The target is a FabZ family 3-hydroxyacyl-ACP dehydratase from Bacillus: MTYHIEAVLPHRHPFLFITEVKKTVDSIKVEGAYQINHDNMYVININGEKQFPSVLVVESLAQLSAFAEESHDNADSQELVFLTGLQDMQFLKPIYAGDLVELKVEIIRRRRGLTLIEGTASVNGDIVVKGHIKTKSS

The starting binder is a nanobody: QVQLQESGGGLVQAGGSLRLSCAASGYSISGYGMGWYRQAPGKEREFVAAINIDGNTSYADSVKGRFTISRDNAKNTVYLQMNSLKPEDTAVYYCAAFPLFNSGTSYWGQGTQVTVSS

Backbone model:
């Protein structure tokens, strides 16, 4: 089934860091992808290589986690969700223009508007970013 | 709440120029990615230009070299300088703000009409 990302998230190109939502499991696990185009505005040239700052994959994982809900029509929700912290976040390998970043998130704990999310991002089967993201709804 | 108000639209001859402004109130835009989008009658809204918080810009291919986005955080305002206008640029132009690492809410202006006559 094709997900309508723009029906769930208010973000738009070029501030949308998800290209595809592949599946959801039990409102807890979500898999998706982000295609980094060669003309992506965040790509920087480092020693002749066009790299995507891997810290921005944290935003990809956070955006993807919104799909760990059963409803996909909450884009006009009045609930605000804030990134409040990172835990054991590792940035393991560079990410390049043209890479397809495969994303996986899992909700580990959800209590009183606080959510702990485990996330991984991979390129060609190699993990490039992994760790935990903490969010708070207001 | 962020409120965005576009201005500077109007009727202009092909080859002419316009400068659009997007004034923000209720919140500083210095922490937001800002963009311009347009919608012609019968078409979907399309991306025109964006500027992130550190000043990097992106443009749709159809406007590269003709349009320039800029921001003035002291005036809480975003601009779109449109040069060498073509009839195909005719549309309602919208300003939008997107926070990173934040709630799922975007902020959009009401739009300003740009009409380019031959």
């Amino acid at each position: 089934m094709t997900y309508h990302i723009e029906a769930v998230l208010p973000h738009r190109h070029p501030f949308l860091f998800i290209t595809e939502v592949k599946k959801t499991v039990d409102s807890i696990k979500v898999e998706g992808a982000y295609q980094i185009n060669h003309d992506n505005m965040y790509v920087i040239n480092i020693n002749g290589e066009k790299q995507f700052p891997s810290v921005l994959v944290v935003e990809s994982l956070a955006q993807l986690s919104a799909f760990a809900e059963e409803s996909h029509d909450n884009a006009d929700s009045q609930e605000l969700v804030f990134l409040t912290g990172l835990q054991d976040m590792q940035f393991l390998k560079p990410i390049y223009a043209g890479d397809l970043v495969e994303l996986k998130v899992e909700i580990i704990r959800r209590r009183r508007g606080l959510t702990l999310i485990e996330g991984t991002a991979s390129v060609n089967g190699d993990i490039v970013v992994k760790g935990h993201i903490k969010t708070k709804s207001s | 709440q962020v409120q965005l108000q576009e201005s500077g639209g109007g009727l202009v001859q092909a080859g002419g120029s316009l400068r659009l402004s997007c004034a923000a109130s209720g919140y500083s835009i210095s922490g937001y990615g800002m963009g311009w989008y347009r919608q012609a009658p019968g078409k979907e809204r399309e991306f025109v230009a964006a500027i992130n918080i550190d000043g990097n810009t992106s443009y749709a291919d159809s406007v590269k070299g003709r349009f320039t986005i800029s921001r003035d955080n002291a005036k809480n305002t975003v601009y779109l300088q449109m040069n060498s206008l073509k009839p195909e640029d005719t549309a309602v132009y919208y300003c939008a703000a997107f926070p990173l690492f934040n709630s799922g809410t975007s902020y959009w202006g009401q739009g300003t009409q740009v009409t380019v006559s031959s």

Residues are numbered sequentially along each chain, without an antibody numbering scheme. Every structure and every verdict on binding here comes from calculation, not experiment.

The site centers on a target loop running from P10 to F15. The binder's framework Y37 hydrogen-bonds to the backbone of target H13, while its F47 lies against target H13 and P14. CDR2 covers target P14, F15, M41 and Y42. In CDR3, binder F98 rests on target H11, R12 and F15, and binder L100 and F101 reach target E59.

Each mutant is compared with the baseline, the best design so far. Substitutions always name binder residues.

## Mutant 1: position 99

P99→R, in CDR3, comes out ahead in the prediction and becomes the baseline. Both residues only graze target H11, but binder Y37 and W108 now pack against target R12. Removing proline's rigid ring may let the loop settle differently, though the local contacts do not explain the gain.

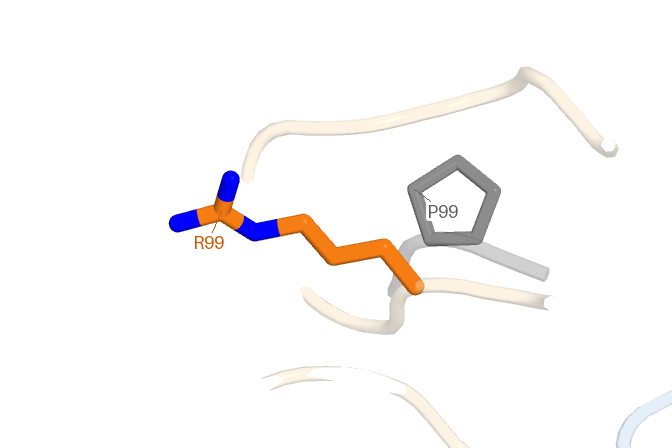
P99→R, with no target residue near enough to draw; close-ups show old side chains in gray, new ones in orange and target residues in blue. The close-ups each come from a single predicted structure, whose polar contacts are dashed; some don't hold up in repeat predictions, and the text doesn't count them.

## Mutant 2: position 102

N102→W finishes about level with the baseline and is not kept. Asparagine brushes target F82 and L83, whereas tryptophan packs on F82. This added aromatic contact brings no clear predicted benefit.

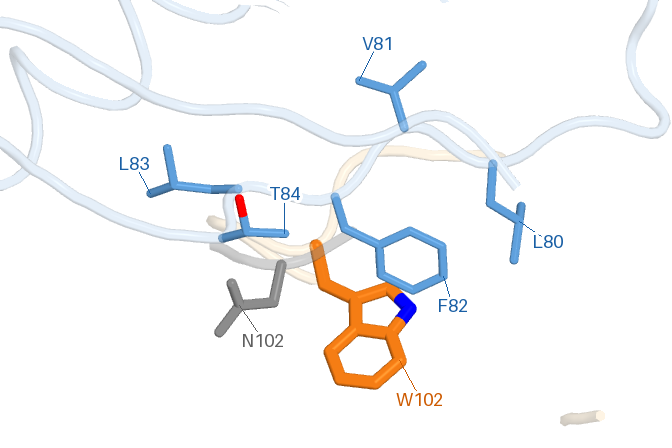
N102→W beside target V81, F82 and L83.

## Mutant 3: positions 33 and 103

G33→A/S103→R comes out far behind in the prediction. In the baseline, CDR1's G33 skims target F15, and S103 skims target H11, E59 and V81. The mutant has no reliable binding pose, so neither substitution can be singled out.

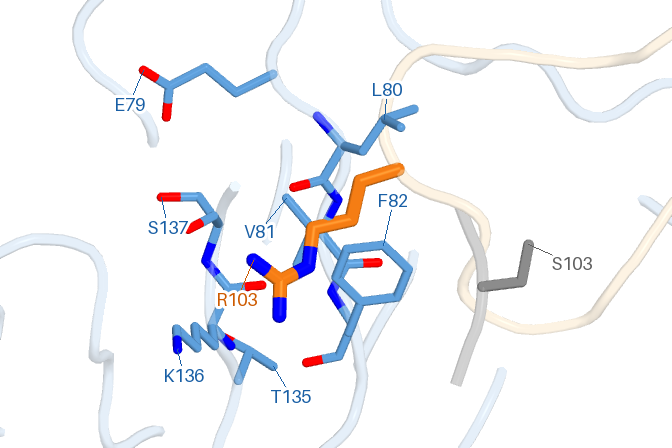
S103→R overlaid on the baseline pose, near target L80, V81 and F82.

## Mutant 4: positions 52, 102 and 103

The prediction puts N52→D/N102→S/S103→R ahead, and all three are carried forward. In CDR2, D52 adds target Y42 to the existing M41 contact. S102 packs on target F82 and, like binder R99, gains a backbone hydrogen bond to target H11.

Most changed is position 103. Arginine lies against target L9, A66 and V81, hydrogen-bonds to S65 and the A62 backbone, and pairs backbones with V81. Its long stem and polar tip suit such mixed surroundings, although the three substitutions share the credit. Since arginine works here, G33→A becomes the likelier culprit in mutant 3.

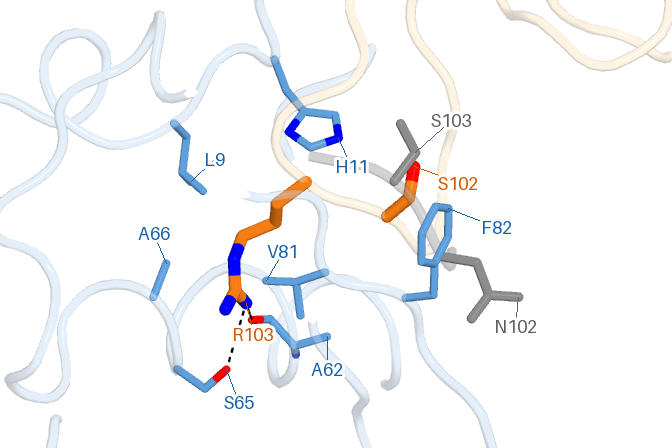
S103→R/N102→S, with the old binder overlaid on the new pose, near target H11, A62, S65, V81 and F82.

## Mutant 5: position 101

F101→V falls behind in the prediction. Phenylalanine packs on target V58, E59 and L83 and pairs backbones with L83; valine keeps only a backbone hydrogen bond to E59. Its neighbors also lose contacts with target F17 and F82. Valine is probably too small to fill this largely hydrophobic patch.

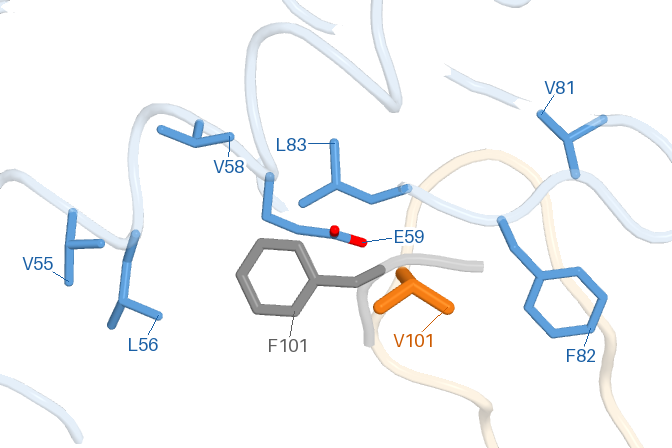
F101→V among target V58, E59 and L83.

## Mutant 6: positions 58 and 103

S58→G/R103→M is roughly a tie, so the baseline stays. Glycine loosens CDR2's contact with target M41. Methionine gives up arginine's hydrogen bonds to target A62 and S65, but packs on L9, A62, Q63 and V81 and retains the V81 backbone pairing. A long, flexible side chain thus seems workable even without a charge.

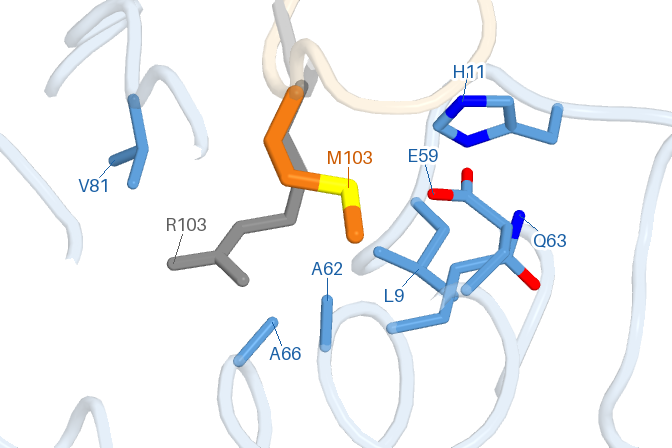
R103→M among target L9, A62, Q63 and V81.

## Mutant 7: positions 33 and 100

With G33→L/L100→Y, the design lands far behind in the prediction. L33 packs on target F15, which glycine hardly reached. Y100 keeps target F17 but trades F15 and E59 for L56 and Y42, hydrogen-bonding to the latter. The new contacts do not explain the loss; crowding around target F15 is one possibility.

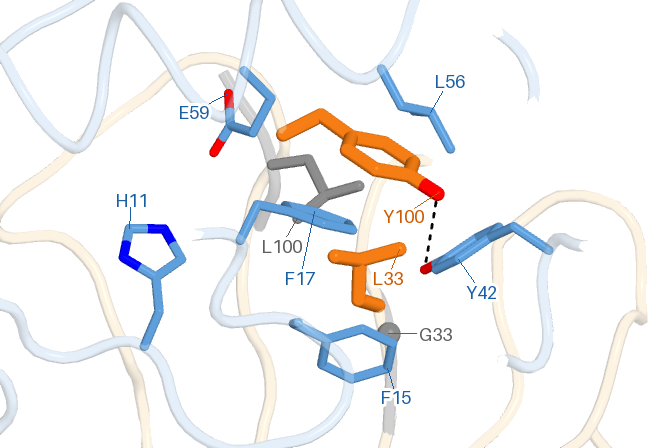
L100→Y/G33→L near target F15, F17, Y42 and L56.

## Mutant 8: positions 33, 52 and 105

G33→A/D52→T/T105→A also trails by a wide margin in the prediction. A33 packs on target F15, T52 keeps target M41 and Y42, and A105 largely loses threonine's packing on target L80. That lost contact may matter, but the recurrence of a side chain at 33 suggests that this position needs glycine's small size or backbone freedom.

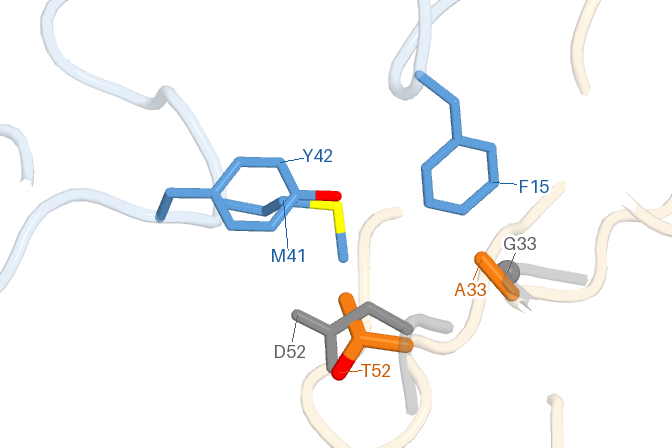
D52→T/G33→A beside target F15, M41 and Y42.

## Mutant 9: positions 28 and 101

S28→T/F101→W comes out ahead in the prediction, and both join the baseline. Position 28, in CDR1, has no lasting target contact before or after. Tryptophan preserves phenylalanine's contacts and extends to target V55 and L56. Together with the valine result, this suggests that a large ring fills the patch better, although T28's contribution is not tested separately.

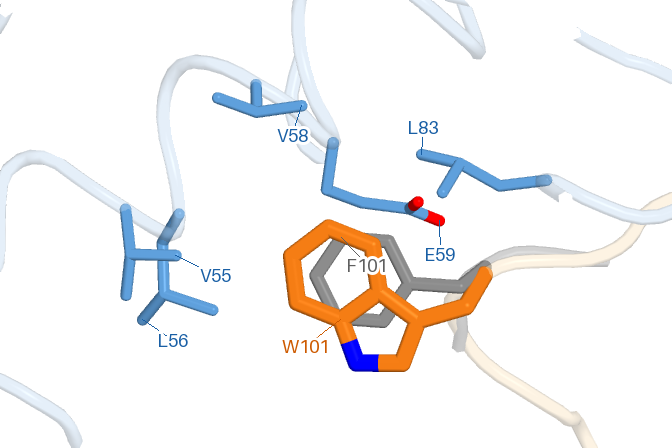
F101→W against target V55, L56, V58, E59 and L83.

## Mutant 10: position 99

On its own, R99→T drops far behind in the prediction. The backbone hydrogen bond to target H11 disappears, threonine only grazes H11 and E59, and the binder shifts on the target. Branching close to the backbone may alter the shape of CDR3.

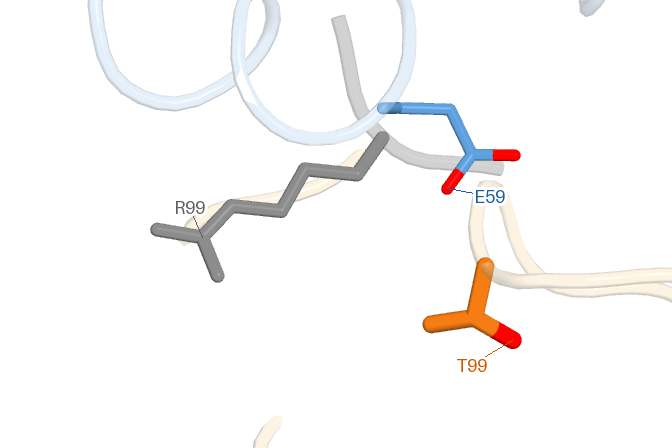
R99→T near target E59, with the old binder overlaid on the new pose.

## Mutant 11: positions 56, 98 and 104

The prediction leaves N56→L/F98→R/G104→N far behind, without a dependable pose. Binder N56 and G104 make only glancing contacts in the baseline, whereas F98 packs on target P10, H11, R12 and F15. Putting a positive charge beside target R12 is a plausible cause, though losing the ring or a flexible glycine could also hurt.

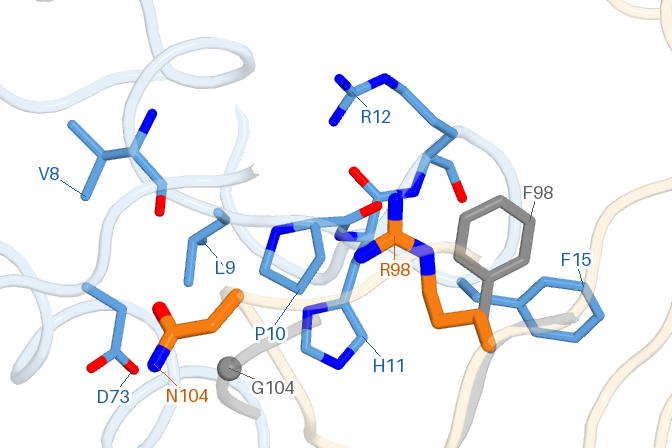
F98→R/G104→N overlaid on the baseline pose, near target P10, H11, R12 and F15.

## Mutant 12: positions 100 and 103

L100→R/R103→G ends up far behind in the prediction, and no convincing pose emerges. Baseline L100 packs on target F17 and E59, while R103 by now also forms a salt bridge with target D73. The mutant puts charge at a hydrophobic contact and removes the long side chain at 103; either could be costly.

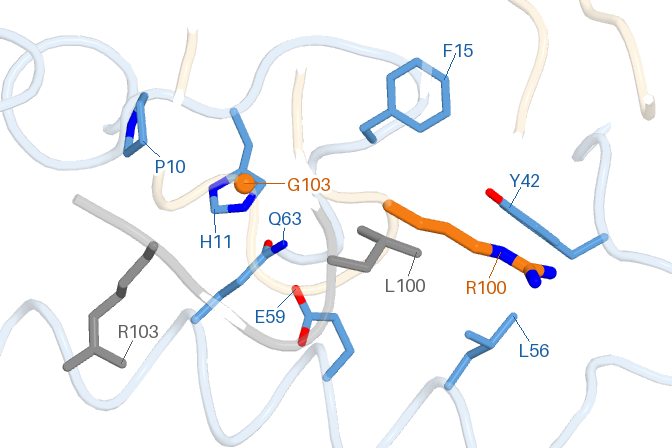
R103→G/L100→R overlaid on the baseline pose, near target H11, F15, E59 and Q63.

## Mutant 13: positions 98 and 102

For F98→D/S102→D, the prediction is again far behind, with no settled pose. Aspartate might seem a partner for target R12, but it cannot reproduce the ring's broad packing. The second aspartate places a charge where serine met target F82, which may compound the loss.

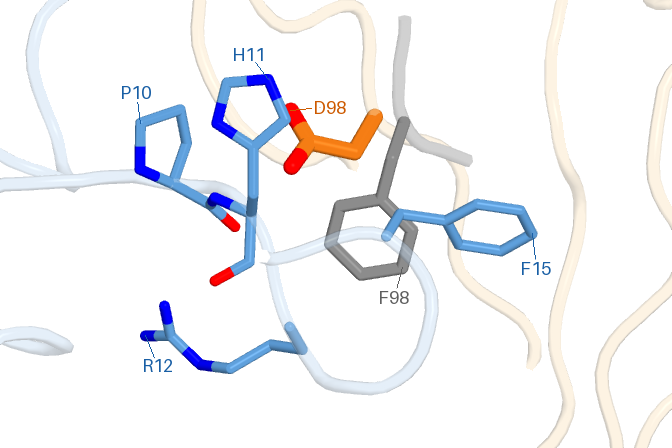
F98→D overlaid on the baseline pose, beside target P10, H11, R12 and F15.

## Mutant 14: positions 57, 98 and 106

T57→M/F98→W/S106→M comes out far behind in the prediction and cannot be placed with confidence. Baseline T57 skims target M41, while F98 and S106 both pack on target P10. Enlarging these two together may overfill the space, so keeping an aromatic at 98 is not enough in this combination.

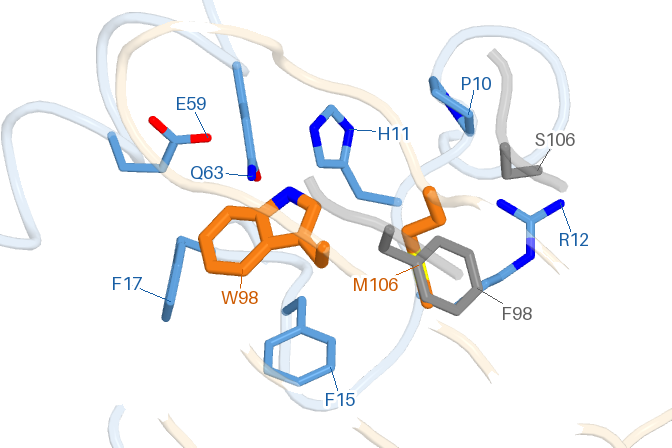
F98→W/S106→M near target P10, H11, R12 and F15.

## Mutant 15: position 99

R99→Y puts the design far behind in the prediction. The backbone hydrogen bond to target H11 survives, and binder W101 loses its packing on target V55. These small changes hardly explain so large a drop, but they show that the H11 bond alone does not account for arginine's advantage.

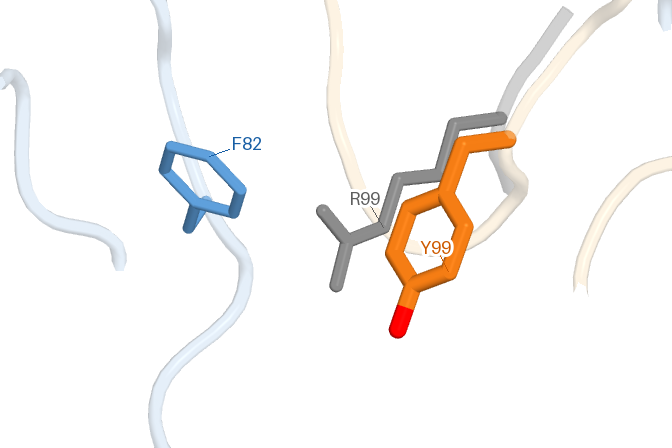
R99→Y near target F82.

## Mutant 16: positions 50, 98 and 103

A50→V/F98→E/R103→S finishes far behind in the prediction, with no trustworthy pose. Valine adds bulk where CDR2's alanine meets target P14 and F15, glutamate replaces the ring on the same target loop, and serine is too short to reach target D73. Their effects cannot be separated.

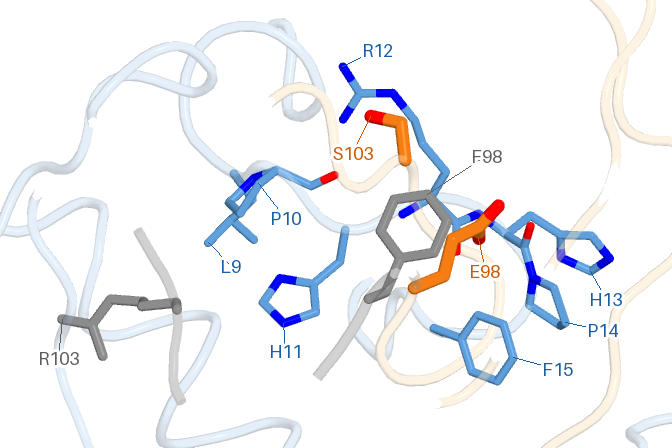
R103→S/F98→E overlaid on the baseline pose, beside the target loop from L9 to F15.

## Mutant 17: positions 33, 103 and 106

The prediction places G33→M/R103→F/S106→Y far behind. M33 packs on target F15, F103 keeps the target V81 pairing but loses the D73 salt bridge, and Y106 adds target H11 to its P10 contact. Meanwhile, binder F98 loses target P10 and R12, and binder R99 loses its H11 bond. The added bulk appears to displace existing contacts.

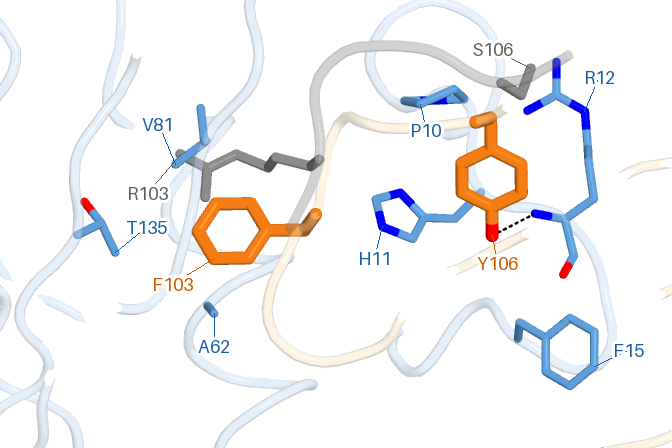
R103→F/S106→Y near target P10, H11, A62 and V81.

## Mutant 18: positions 28, 52 and 103

T28→S/D52→N/R103→S, which restores three starting residues, comes out behind in the prediction. Position 28 still has no steady contact, and N52 loses target Y42. S103 retains only the backbone pairing with target V81, giving up the packing, the A62 hydrogen bond and the D73 salt bridge. That is the most visible loss, though it is not isolated.

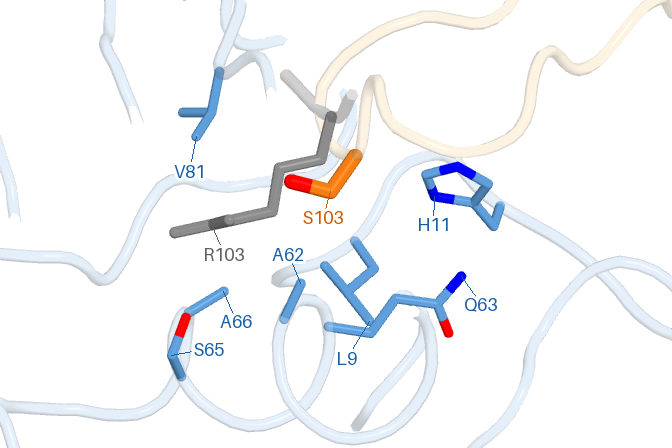
R103→S near target A62, A66 and V81.

## The resulting design

The best design is mutant 9, which carries S28→T/N52→D/P99→R/F101→W/N102→S/S103→R relative to the start. It comes out far ahead of the starting nanobody in the prediction, with moderate confidence in its modelled interface.

Its sequence is: QVQLQESGGGLVQAGGSLRLSCAASGYTISGYGMGWYRQAPGKEREFVAAIDIDGNTSYADSVKGRFTISRDNAKNTVYLQMNSLKPEDTAVYYCAAFRLWSRGTSYWGQGTQVTVSS

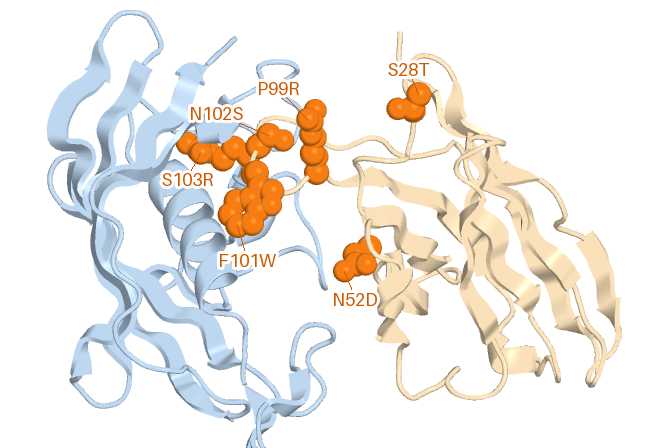
The whole final complex, with the target in pale blue, the binder in pale orange and the side chains that differ from the start as orange spheres.

## What this target wants

The predictions favor an interface carried by binder positions 98 to 103. They favor phenylalanine at 98 against the target's P10 to F15 loop, leucine at 100 against target F17, and a large aromatic at 101 over target V55, L56, V58 and L83. Position 103 suits a long side chain: arginine joins packing to polar contacts, and methionine looks tolerable. Arginine is the best residue tried at 99, for reasons the contacts leave unclear. Backbone bonds to target H11, E59, V81 and L83 hold this stretch, supported by binder Y37, F47, A50 and W108 on the target loop and D52 on target M41 and Y42.

The predictions disfavor valine at 101 and threonine or tyrosine at 99. Every mutant that replaces binder G33, F98 or L100, or enlarges S106, also falls far behind, although always with other substitutions present. The pattern favors adding bulk at the hydrophobic patch under 101 and avoiding it around target P10 and F15.